# Nanobody replacements against a dinitrogenase iron-molybdenum cofactor biosynthesis protein

Target, a dinitrogenase iron-molybdenum cofactor biosynthesis protein from Synergistota (possibly one domain of it): MKIAIASEGQTLESPVAERFGRCPFFLIVEEEGTLLEAISNDATKASHGAGGMAVQTIAAHGVSALIAPRLGPNATMALKASGIRAFESSGQSCKEALEDFKKGSLKEIPLN

Starting nanobody, numbered sequentially along its chain: EVQLVESGGGLVQAGGSLRLSCVASGIIISDSAMAWYRQPPGNERDWVATILDDFIAYADSVKGRFTVSRDNAKNTLYLQMNSLEPEDTATYYCWDSRNRIWGQGTLVTVSS

Here is the predicted structure of the unmutated complex.
Amino acid sequence: MKIAIASEGQTLESPVAERFGRCPFFLIVEEEGTLLEAISNDATKASHGAGGMAVQTIAAHGVSALIAPRLGPNATMALKASGIRAFESSGQSCKEALEDFKKGSLKEIPLN
Amino acid sequence: EVQLVESGGGLVQAGGSLRLSCVASGIIISDSAMAWYRQPPGNERDWVATILDDFIAYADSVKGRFTVSRDNAKNTLYLQMNSLEPEDTATYYCWDSRNRIWGQGTLVTVSS
């Protein structure tokens, strides 16, 4: 299973981003905690639709789950359409968020 | 109403094995990240194992000895515990991360 984390930086020590659609980076990790890739989020430059563009970016990397802060409606719709499950985290490092995900303690975000 | 009912606890000698069950009703366990936690006497609940789709994770203290699994047809989560040690003595709980519900617990006592 691959997991995407919305991140302020390029390493697992980086904070989880404060916003999903315009976060600077996505960290692609495998379930055991290995960082596979830190990808730049091109949606940061978008005038509109950043949430949907961000989802398309992570979907192209074959992730099954997203760790992110609050999601907007466009991101929610795109995640549902892509079959990507979303889990809420904020105010902690990406490494801590990944550990909480593994423990089942992050709240799953409903995708209606 | 959502309920989780653990069973299979008991007294076992060190080096022995035990299989715990958690029967769920009111939910479909395959839709949730399901976890086992344990609470040693006089201590806080500690994470043991999680299963979500094909994702499985274990606490370091139980890796190689414990196996989490599920039977979707029976809506039942299992914990196979091998090579039990006195330090494994605890009340074991199942946890449904989506609905955020605990079971009632089943006591495991490992004698030396």

All structures here are models, and the effects on binding are predicted from them rather than measured.

## R100I

The binder's R100, in CDR3, only grazes target S105, L106 and K107. With R100I, the binder is expected to bind much less tightly than the baseline, which is the starting design. The candidate has no reliable docked arrangement, so contacts cannot explain the loss. Arginine's length or polar tip may matter more than its light contact suggests.

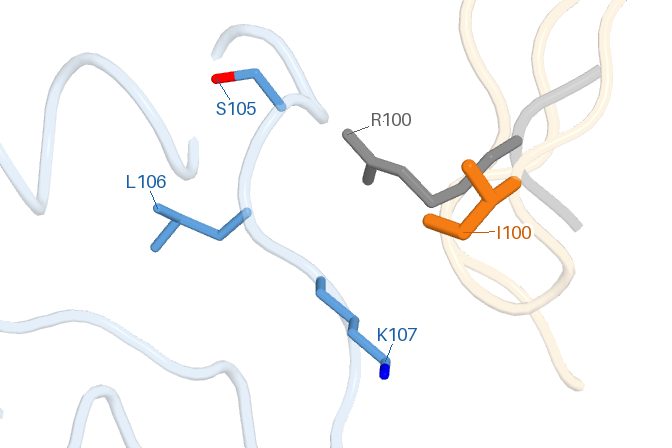
R100I near target S105, L106 and K107, with the old side chain gray, the new one orange and target residues blue. In every panel, a dashed line is a polar contact in that particular model; only those that persist from model to model count as bonds in the text.

## T50W

In the binder's CDR2, T50 hydrogen-bonds to the backbone of target K102. The predicted change in binding for T50W is a large decrease. The model cannot place this candidate with confidence. Tryptophan lacks threonine's hydroxyl and is probably too bulky to sit so near the target backbone.

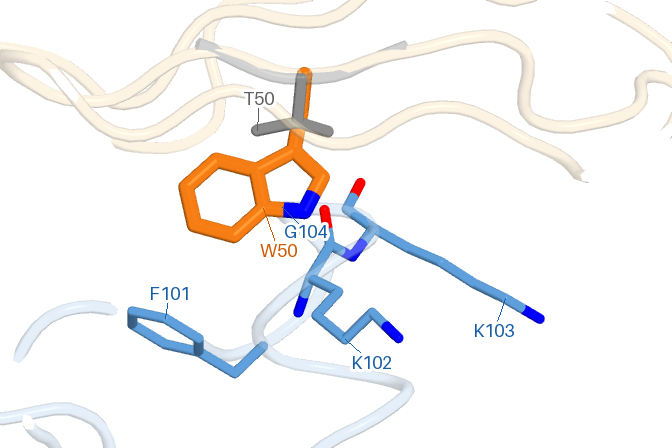
T50W laid onto the earlier design's pose, with target F101, K102, K103 and G104.

## S32L

The binder's S32, in CDR1, brushes target R85. For predicted binding, S32L is detrimental. Leucine only skims target R85 and E108. Binder R98 gains packing against E108, but binder A57 and S97 lose theirs against target K102 and G104, respectively. The larger side chain may nudge the nanobody out of position.

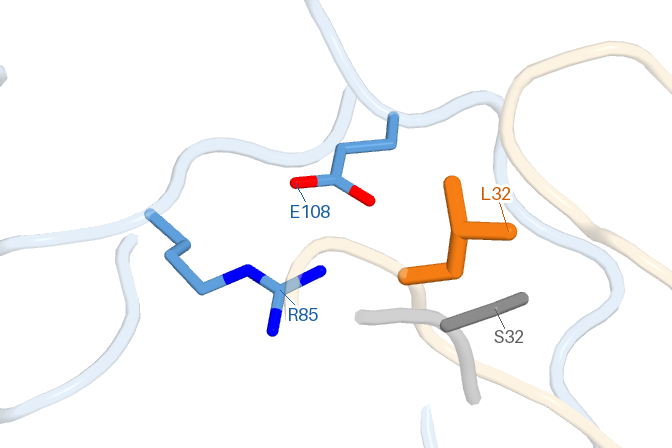
S32L beside target R85 and E108.

## S32W

Tryptophan now replaces the same serine at the edge of target R85. In this model, S32W appears to leave the binder far worse at binding. The ring rests against target E108, and binder R98 is no longer near the like charge of R85, but binder A57 and S97 again lose their packing. A bulky, largely nonpolar group seems poorly suited to this charged patch.

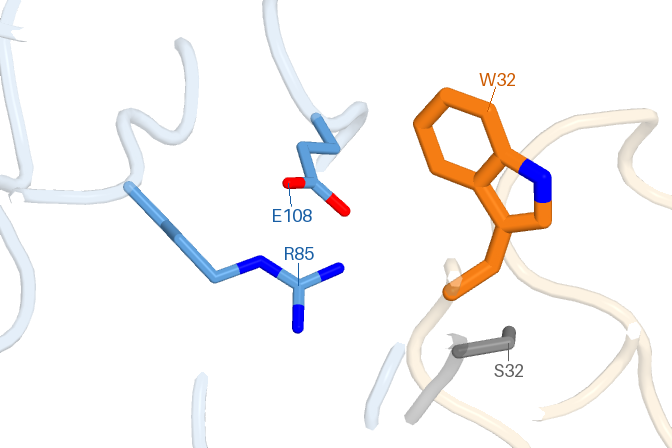
S32W with target R85 and E108.

## T50Y

This candidate puts tyrosine in place of binder T50, the hydrogen-bond partner of the target's K102 backbone. Predicted affinity worsens sharply. As with tryptophan, no dependable binding geometry emerges. Tyrosine has a hydroxyl but holds it much farther out, which suggests that the site needs a short side chain.

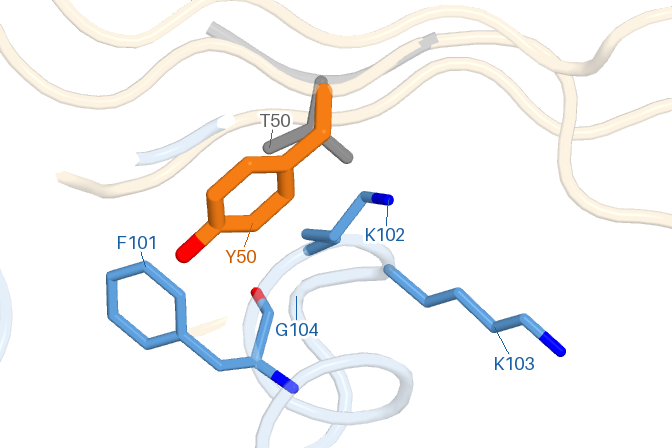
T50Y overlaid on the earlier design's pose, beside target F101, K102, K103 and G104.

## A33M

The binder's A33, in CDR1, makes no consistent contact with the target. Against the baseline, the computed binding of A33M is judged better. Methionine lies against target F87, F101 and G104, and its flexible, nonpolar chain probably fills space that alanine leaves empty.

Nearby, binder T50 gains packing on target K102, and binder S97 a hydrogen bond to the G104 backbone. Binder L52 loses contact with target F101, and binder D53 its salt bridge to R85. A33M becomes the baseline.

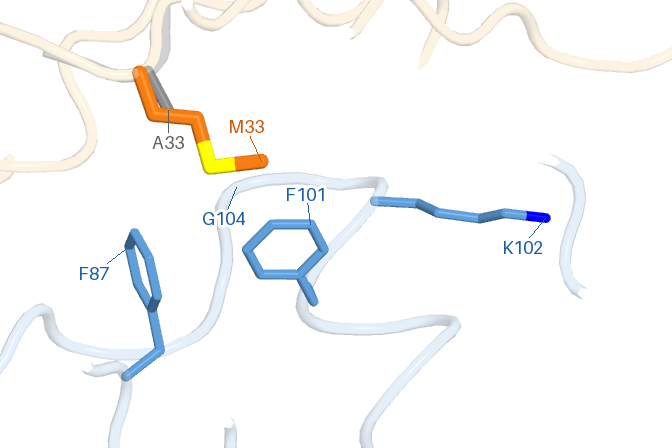
A33M among target F87, F101, K102 and G104.

## R98G

In the baseline, CDR3 residue R98 forms a salt bridge with target E108 while lying near the like-charged target R85. With R98G, the binder is expected to bind about as tightly. Glycine makes no lasting contact, binder D53 regains its bridge to R85, and binder T50 loses its packing on target K102. Removing an attraction and a repulsion together may roughly cancel out. The baseline stays.

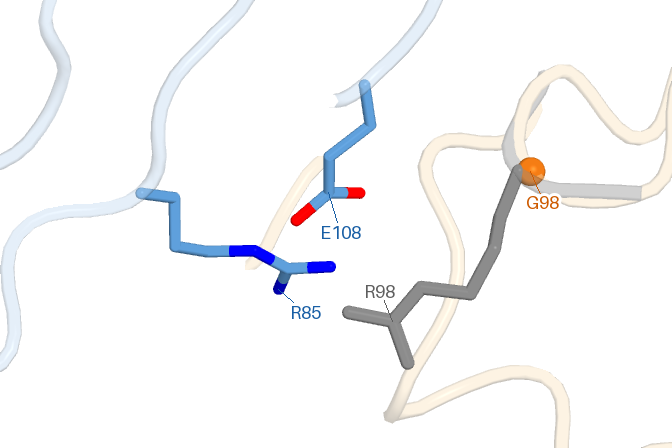
R98G with target R85 and E108.

## D53S

The binder's D53, in CDR2, is only in marginal contact with target M1 and R85. D53S brings essentially no change in predicted binding. Serine has no regular partner on the target, and the aspartate apparently contributes little. The replacement is not kept.

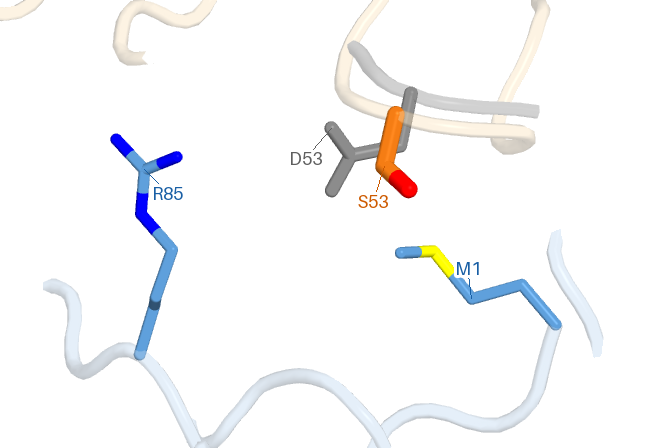
D53S near target M1 and R85.

## S97H

In CDR3, binder S97 sits against target G104 and hydrogen-bonds to its backbone. As far as modelled binding goes, S97H is strongly detrimental. The candidate's placement is uncertain, leaving no contacts to interpret. A rigid imidazole ring may not fit this close to the target's loop.

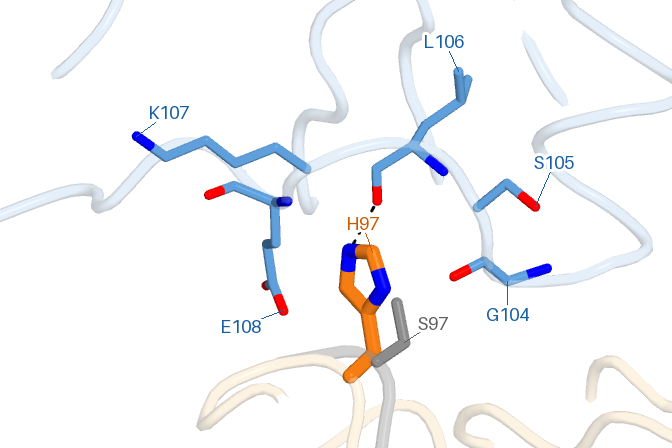
S97H alongside target G104, S105, L106, K107 and E108.

## R98N

Asparagine replaces binder R98, which pairs with target E108 and lies close to target R85. In this model, R98N leaves binding no better or worse. The amide hydrogen-bonds to E108, while binder L52 recovers its contact with target F101 and binder D53 its bridge to R85. Together with R98G, this suggests that the positive charge is dispensable. The baseline keeps arginine.

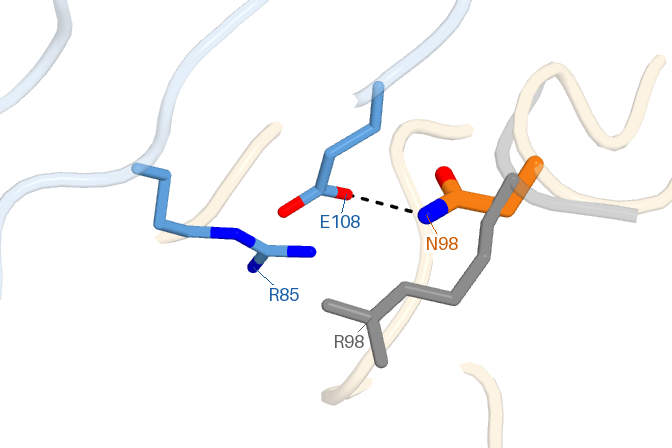
R98N beside target R85 and E108.

## R100K

In the current baseline, binder R100 hydrogen-bonds to the backbone of target S105. With R100K, predicted affinity worsens. Lysine merely brushes S105, and the return of binder D53's bridge to target R85 does not compensate. Charge alone seems insufficient: arginine's guanidinium group probably offers reach and hydrogen bonding that neither lysine nor isoleucine matches.

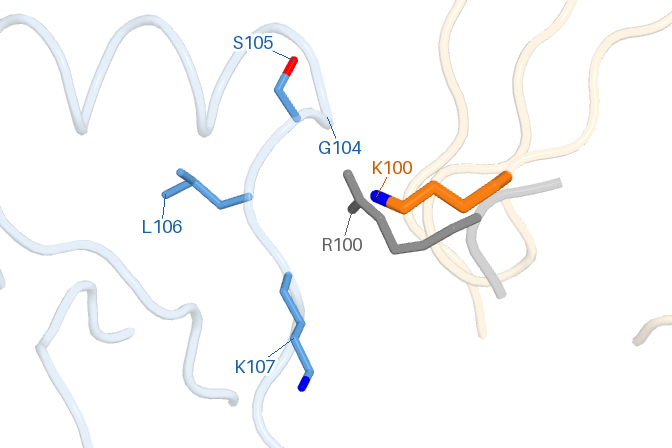
R100K near target G104, S105, L106 and K107.

## S32V

Valine replaces binder S32, which still touches target R85 only lightly. Compared with the baseline, the computed binding of S32V is worse. Valine finds no stable contact. Binder D53 regains its bridge to R85, but binder S97 loses its hydrogen bond to target G104. Each larger, less polar residue tried here disturbs S97's contact with G104, so serine may help position the binding loops.

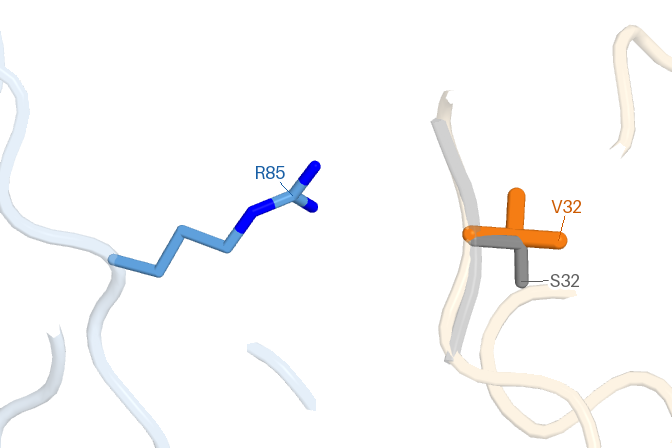
S32V with target R85.

## L52Y

The binder's L52, in CDR2, nestles against target M1 and F87. With L52Y, the binder is expected to bind less tightly. Tyrosine keeps those contacts, extends to target R85 and F101, and hydrogen-bonds to R85. However, binder M33 loses its packing on F87, and binder T50 on target K102. The ring probably crowds its neighbours, costing more than its own contacts bring.

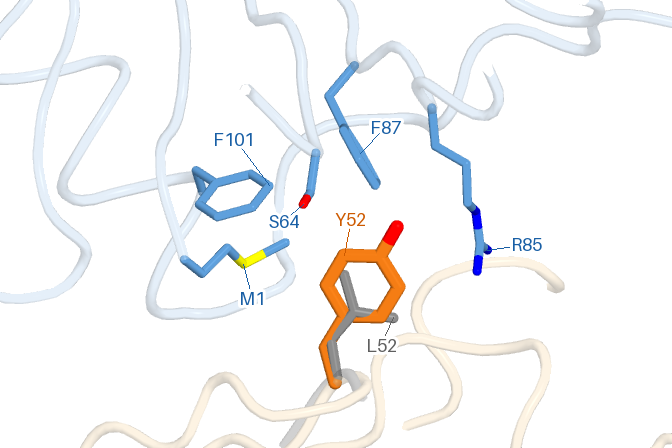
L52Y among target M1, S64, R85, F87 and F101.

## S97N

Asparagine replaces binder S97, which rests on target G104 and hydrogen-bonds to its backbone. The predicted change in binding is an increase. N97 stays against G104 but hydrogen-bonds to the backbone of target L106 instead. Binder D53 regains its bridge to target R85, while binder T50 loses packing on K102. The amide plausibly reaches a better-placed partner than serine can, without histidine's bulk. The baseline becomes A33M+S97N.

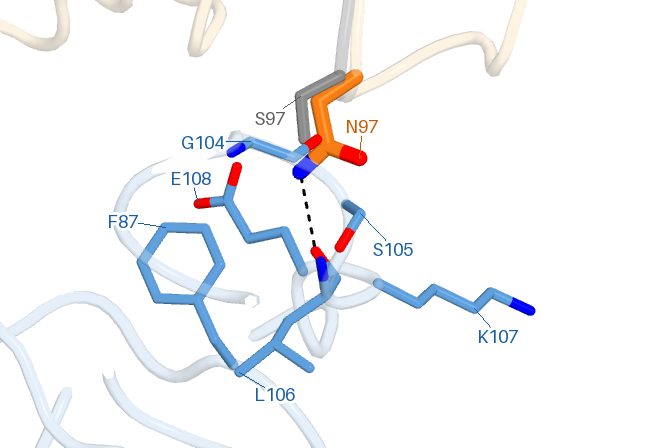
S97N with target F87, G104, S105, L106, K107 and E108.

## D53G

In this baseline, binder D53 forms a salt bridge with target R85. For predicted binding, D53G is neutral. Glycine loses the bridge and makes no other sustained contact. The pairing comes and goes between candidates and seems to add little, perhaps because water competes for both charges. D53 is retained.

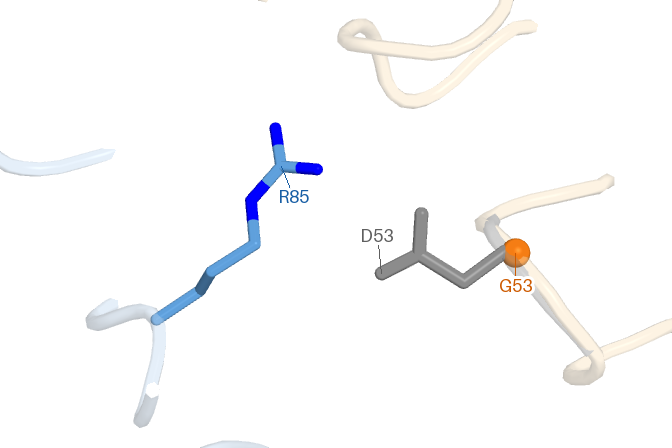
D53G beside target R85.

## A57F

The binder's A57, in CDR2, lies against target K102. In this model, A57F appears to leave the binder better at binding. Phenylalanine covers target M1, E31, F101 and K102, likely burying nonpolar surface beyond alanine's reach, including the hydrocarbon stems of the charged residues.

Binder F55 gives up target F101 and K102 and gains S64, while binder L52 regains F101. Binder N97 loses its packing on target G104. A57F is carried forward.

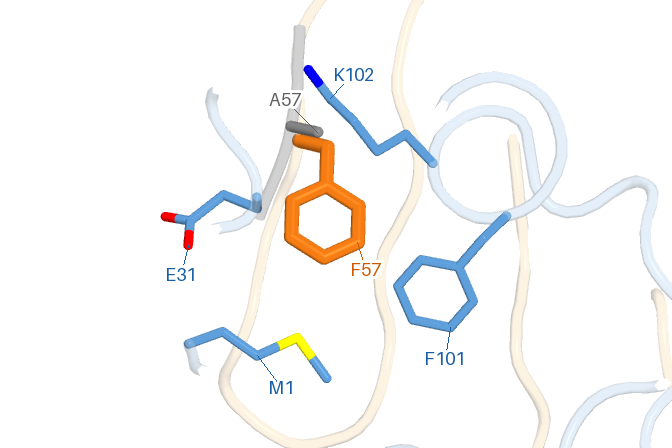
A57F against target M1, E31, F101 and K102.

## Overall best design

A33M+S97N+A57F has a confidently modelled interface and is predicted to bind far better than the starting nanobody.

Sequence: EVQLVESGGGLVQAGGSLRLSCVASGIIISDSMMAWYRQPPGNERDWVATILDDFIFYADSVKGRFTVSRDNAKNTLYLQMNSLEPEDTATYYCWDNRNRIWGQGTLVTVSS

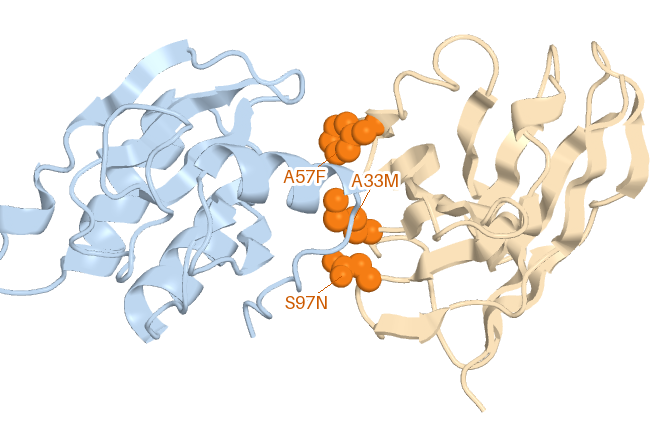
The final complex, with the target pale blue, the binder pale orange and side chains that differ from the start as orange spheres.

## What this target wants from a binder

The predictions favor nonpolar packing around target M1, F87, F101 and K102. Flexible methionine suits binder position 33, aromatic phenylalanine suits 57, and leucine fares better than tyrosine at 52. Binder W47 and F55 also pack against the target, though neither is varied here.

They also favor hydrogen bonds to the target backbone from K102 to L106. Binder T50 pairs with K102, Y37 with K103, W95 with G104, R100 with S105 and N97 with L106. Among the residues tried, the preferences are a short hydroxyl side chain at 50, a compact amide at 97 and arginine at 100.

Salt bridges to target R85 and E108 appear to matter less, since binder positions 53 and 98 tolerate uncharged replacements, even glycine. The models argue against large rings at binder positions 50 and 97, isoleucine or lysine at 100, and larger nonpolar residues in place of S32. Added bulk is favored where it seems to fill unused space, as at 33 and 57.